Interviewer: The target is a response regulatory domain-containing protein from Jannaschia: MIKTSAHAATAPLSDRIARDDRPVVLTVGFTLQRGREATAAWDDFRAEVAQSQAQAVAKMFVLRPAVVLIDLGLTDGSPLAVADFVSFRHPKARVIFVSDTAMFSDGSLFQHCANVHAHVARGMAEPDMVALIAHHAKAELQRR

The starting design is an 80-residue minibinder: QELSLKELRKLFGFYMDYWEFILRRIEDEEELKRFARHMLRQFRRLYREVYFNNDDDSPEGRKLRAEIEEMIEEAEEILE

Where is the site?

Designer: It spans target helix residues Q53, A54, V57, A58, F61, L80, A81, D84, F85, F88 and L109, plus loop residues T75, G77 and S78. Every structure and binding outcome here is computed, and none is measured. The starting binder has no reliable pose.

Interviewer: What does F14D in the binder's helix 1 do, together with H38R in helix 2?

Designer: The pair is predicted to be tolerated, with no real change. The pose remains uncertain, and the parent sequence, our best so far, stays.

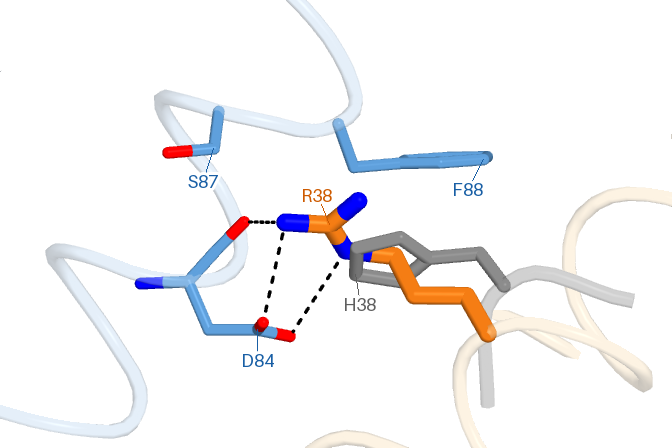
H38R near target D84, S87 and F88, with the old side chain gray, the new one orange and target residues blue. Throughout, dashed lines are the polar contacts of just the one model drawn; only those that persist from model to model count as bonds in the text.

Interviewer: And Q1S, at the N-terminus?

Designer: Computed binding stays level. The smaller polar residue brings no settled pose and is not kept.

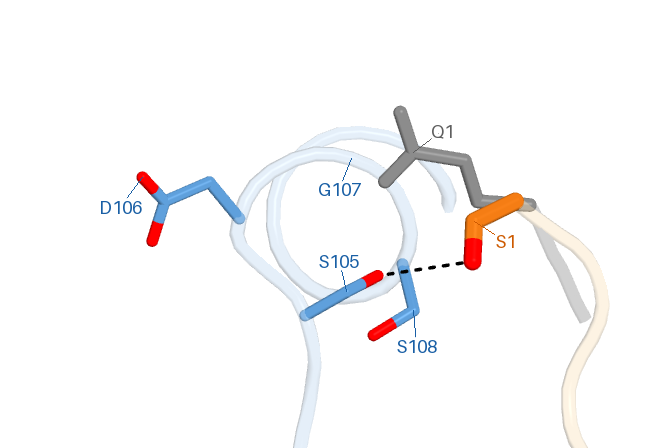
Q1S near target S105, D106, G107 and S108.

Interviewer: What about E31A in helix 2?

Designer: Computed binding goes down. A negative charge is removed, but without a trustworthy pose, contacts cannot explain the drop.

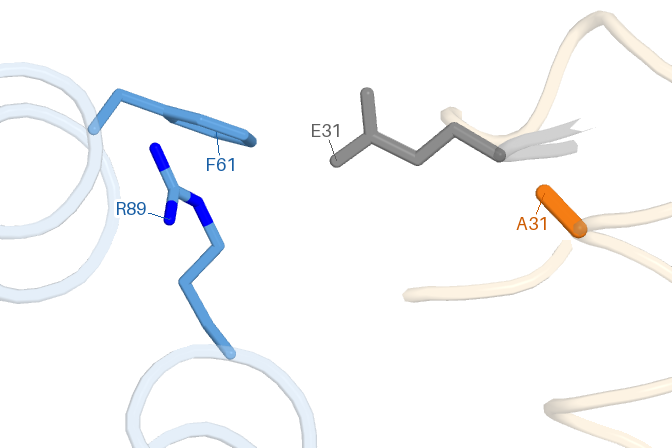
E31A near target F61 and R89.

Interviewer: Y18R with I22K, in helix 1?

Designer: That is predicted to be damaging. The pose is still unresolved, though trading two largely hydrophobic side chains for charges may remove useful packing surface.

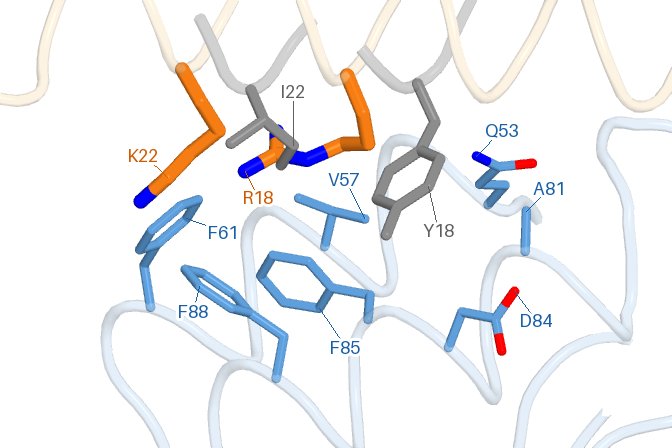
Y18R and I22K near target V57, F61, D84 and F85.

Interviewer: H38F with R45H, in helix 2?

Designer: Computed binding falls. This mutant has no dependable pose, and the two effects cannot be separated.

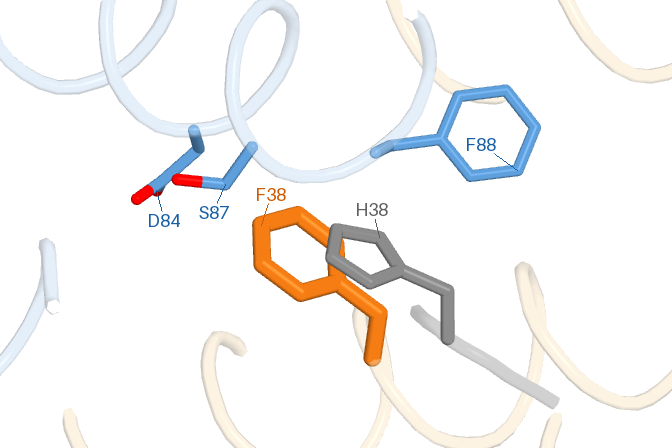
H38F near target D84, S87 and F88.

Interviewer: F35R, on the same helix?

Designer: It is predicted to be damaging. Replacing an aromatic ring with a charge might cost packing, but the pose is too uncertain to say. We still hold the starting sequence.

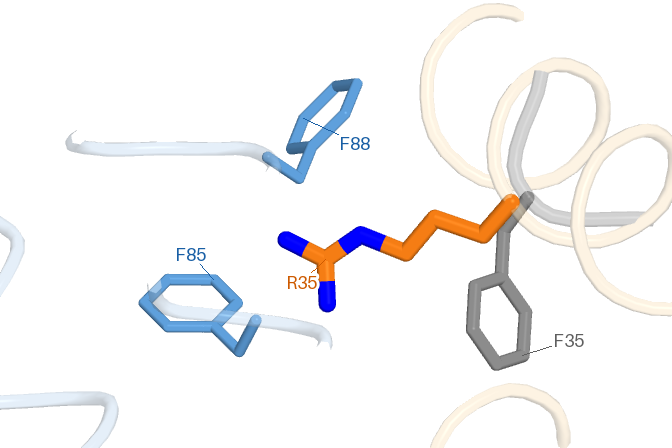
F35R near target F85 and F88, with the old binder overlaid on the new pose.

Interviewer: What happens with L46I, also in helix 2?

Designer: Computed binding goes up sharply, and this becomes the parent sequence. A credible pose emerges, yet I46 makes no consistent contact with the target. Branching closer to the backbone may alter how the binder's own helices pack.

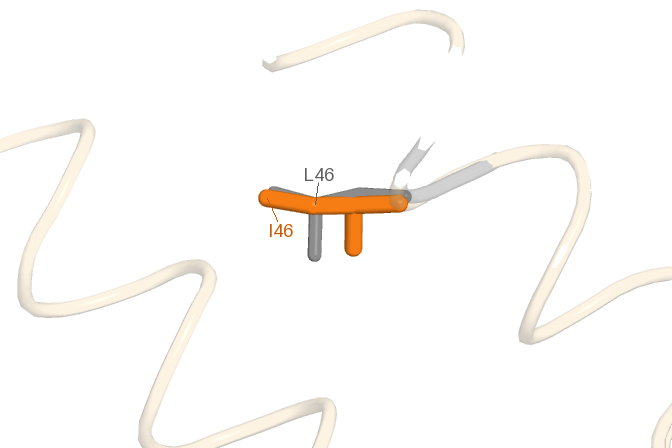
L46I, with the old binder overlaid on the new pose and no target residue close enough to draw.

Interviewer: And A75V in helix 3?

Designer: It is predicted to be advantageous and is carried forward. Neither side chain steadily touches the target, but binder I26 now rests against target F61. The bulkier valine may adjust the helical bundle from a distance.

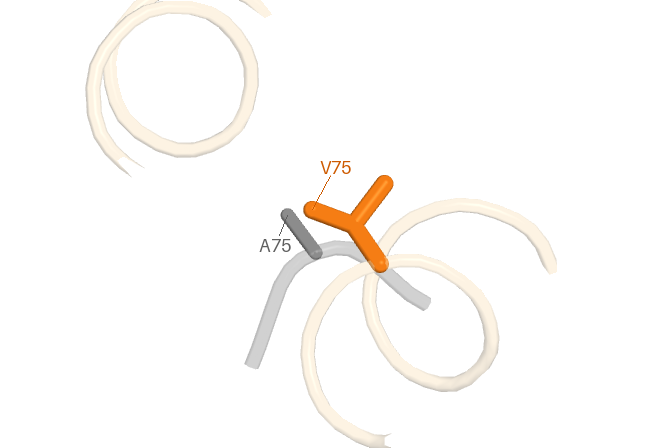
A75V, with no target residue close enough to draw.

Interviewer: Y15F in helix 1, with R34W in helix 2?

Designer: Computed binding drops steeply. In the parent sequence, Y15 grazes target H112 and R34 lies against target F88, whereas the mutant has no reliable pose. The missing hydroxyl, the bulky tryptophan replacing a charge, or both could be responsible.

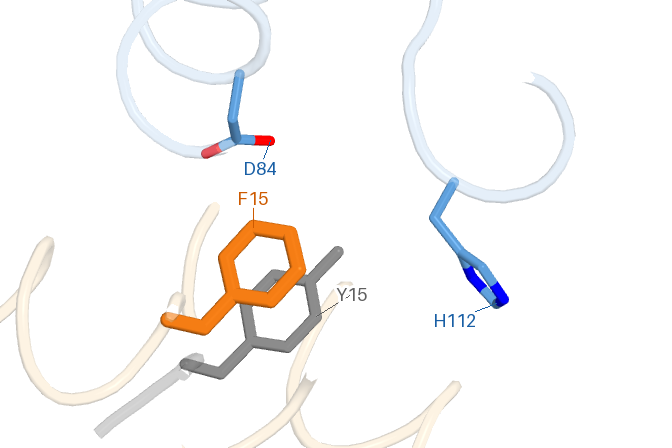
Y15F near target D84 and H112.

Interviewer: What does F14D do alone on this parent sequence?

Designer: It is predicted to be damaging. F14 packs against target L80 and A81. In a shifted pose, D14 lies against G77 and S78, hydrogen-bonding to the S78 backbone and, through its own backbone, to Q53. Binder F21 loses target Q53 and A54, and I26 loses F61. Once there is a defined interface, the new polar contacts apparently fail to repay the lost packing.

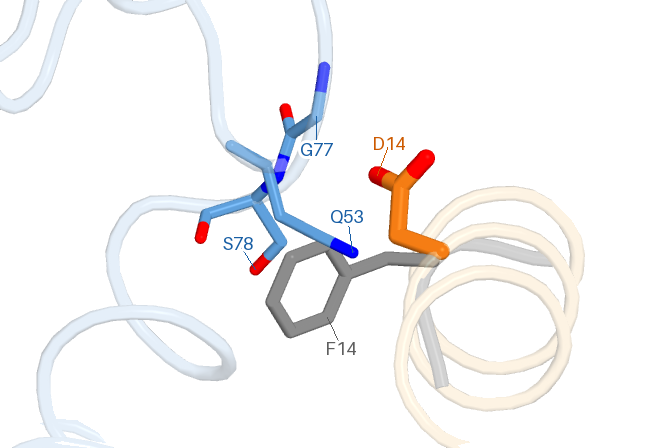
F14D near target Q53, G77 and S78, with the old binder overlaid on the new pose.

Interviewer: R25L, in helix 1?

Designer: Computed binding goes down a long way. R25 only brushes target V57 and F61, while leucine packs against F61. However, the pose moves, and binder F14, F21 and E31 lose target A81, Q53 and F88 respectively. A closer hydrophobic contact here seems to cost the fit elsewhere.

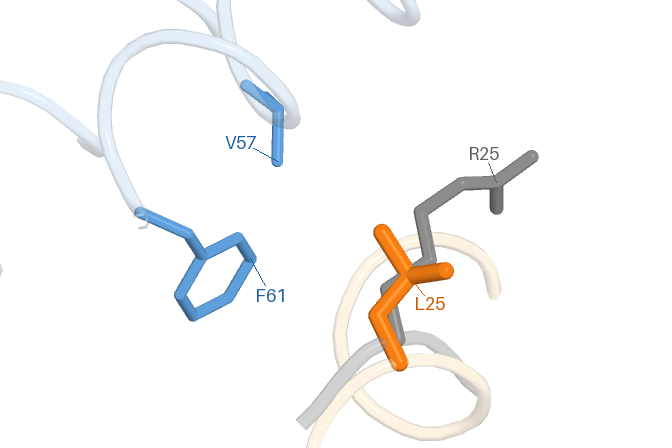
R25L near target V57 and F61.

Interviewer: F21Q, one helical turn earlier?

Designer: This is predicted to be severely damaging. F21 covers target Q53, A54 and V57. Glutamine keeps the latter two and hydrogen-bonds to the A54 backbone. But the binder shifts, F14 leaves target L80 and A81, and Y18 loses its hydrogen bond to the F85 backbone. The new bond seems insufficient to offset that.

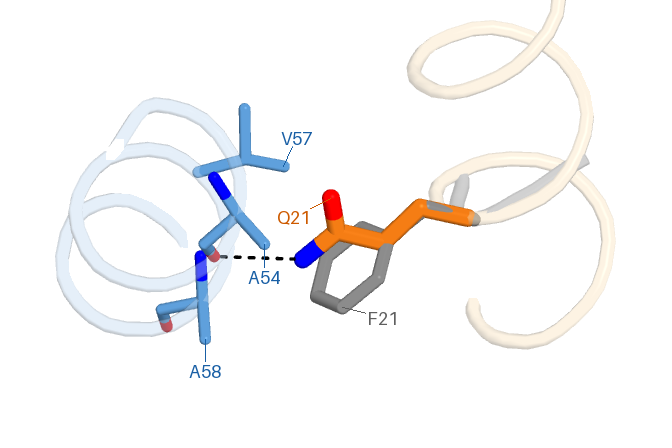
F21Q near target A54, V57 and A58, with the old binder overlaid on the new pose.

Interviewer: R25K with R45K, in helices 1 and 2?

Designer: Computed binding plunges, although both charges are preserved. K25 packs against target F61, while K45 still touches target H112 but lacks arginine's hydrogen bond to it. The pose shifts, costing contacts with target A81, F61 and F88. Arginine's reach or hydrogen bonding may matter at either position.

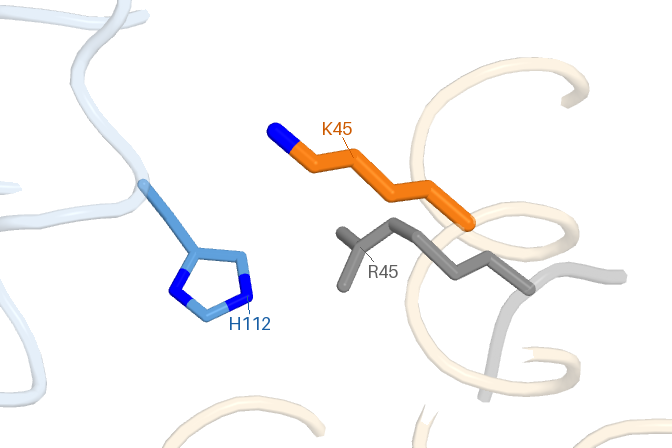
R45K near target H112.

Interviewer: Suppose F21Q is combined with Q42I, in helix 2?

Designer: The combination is predicted to be advantageous and becomes the parent sequence. Q21 again bonds to the target's A54 backbone. Where Q42 only skims target H112, I42 packs against D84. In the shifted pose, binder F14 trades target L80 and A81 for G77 and S78.

Since F21Q alone sharply lowers computed binding, Q42I makes the difference in this background, perhaps by bracing the new pose. Its effect without F21Q is unknown.

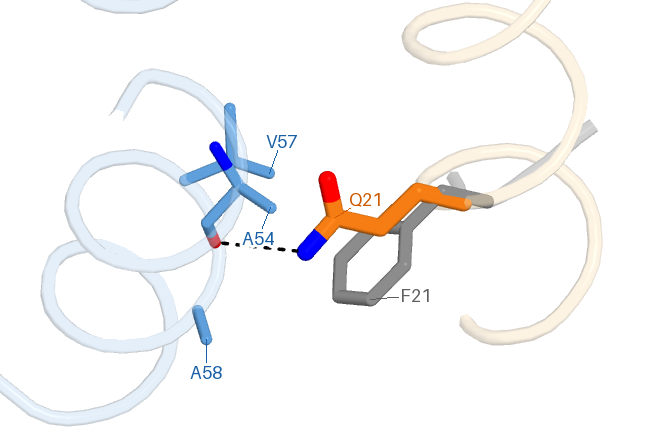
F21Q near target A54, V57 and A58, with the old binder overlaid on the new pose.

Interviewer: Then what about I42L?

Designer: Computed binding falls heavily. Leucine still packs against target D84, but binder Y15 loses its hydrogen bonds to D84 and to the L80 and A81 backbones. Binder Y18 and H38 bond to D84 instead, and E31 forms a salt bridge with target R89. Isoleucine's shape, beyond its hydrophobicity, probably supports the arrangement around Y15.

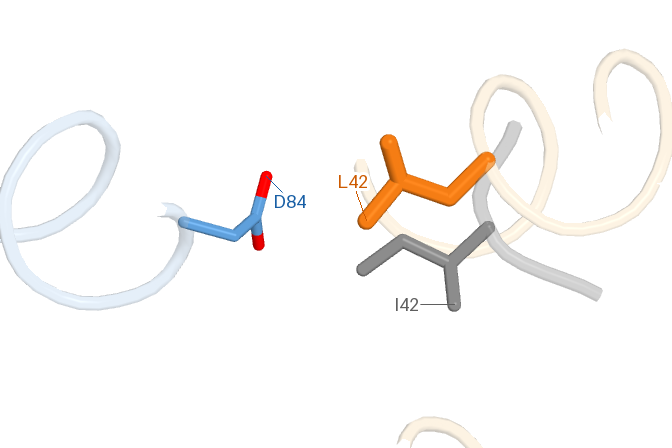
I42L near target D84.

Interviewer: And L11D in helix 1, with I42Q?

Designer: That mutant is predicted to be strongly damaging. L11 packs against target L80, whereas aspartate hardly reaches S78. Q42 still touches target D84, but binder Y15 loses D84, and R34 loses its bond to the target's F88 backbone. Restoring Q42 recreates the unfavorable pairing with Q21, so the loss cannot be assigned to L11D.

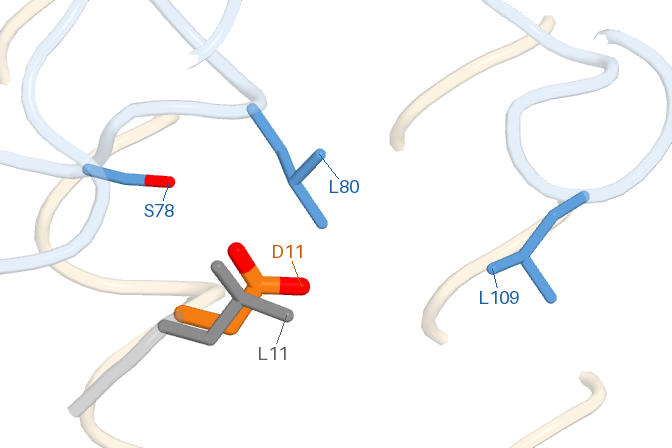
L11D near target S78, L80 and L109.

Interviewer: Which design comes out best overall?

Designer: The one carrying L46I, A75V, F21Q and Q42I, with a confidently modelled interface and far higher computed binding than the start: QELSLKELRKLFGFYMDYWEQILRRIEDEEELKRFARHMLRIFRRIYREVYFNNDDDSPEGRKLRAEIEEMIEEVEEILE

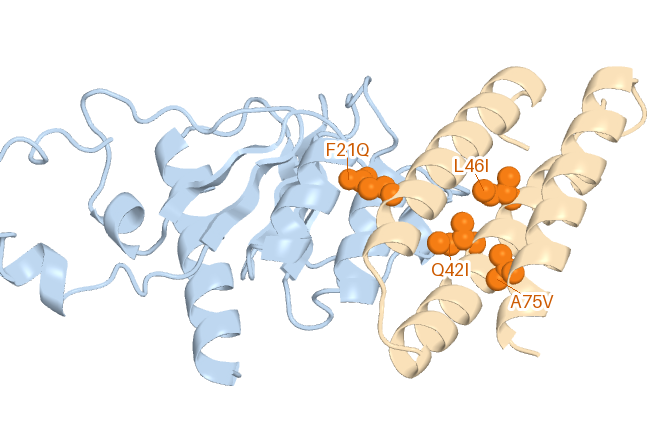
The final complex, with the target pale blue, the binder pale orange and side chains that differ from the start as orange spheres.

Interviewer: So what does this target want from a binder?

Designer: The predictions favor two helices that combine hydrophobic packing with well-placed hydrogen bonds. On helix 1, nonpolar L11 covers target L80, aromatic F14 lies over G77 and S78, and I22 meets V57, F61 and F85. Two tyrosines pack while bonding to the target, Y15 to D84 and the L80 and A81 backbones, and Y18 to the F85 backbone. Q21 bonds to the A54 backbone, and the long R25 rests on A58 and F61.

On helix 2, R34, F35 and H38 gather around target F88. I42 packs against D84, and R45 forms a salt bridge with it, while R45 and E49 touch L109. Away from the interface, the predictions favor the beta-branched I46 and V75.

They disfavor aspartate at binder position 14, leucine at 25 or 42, and Q21 without I42. Paired mutations also caution, less specifically, against charges at 18 and 22 or lysines at 25 and 45. Even a conservative swap that keeps its own contact can lower computed binding when other contacts rearrange.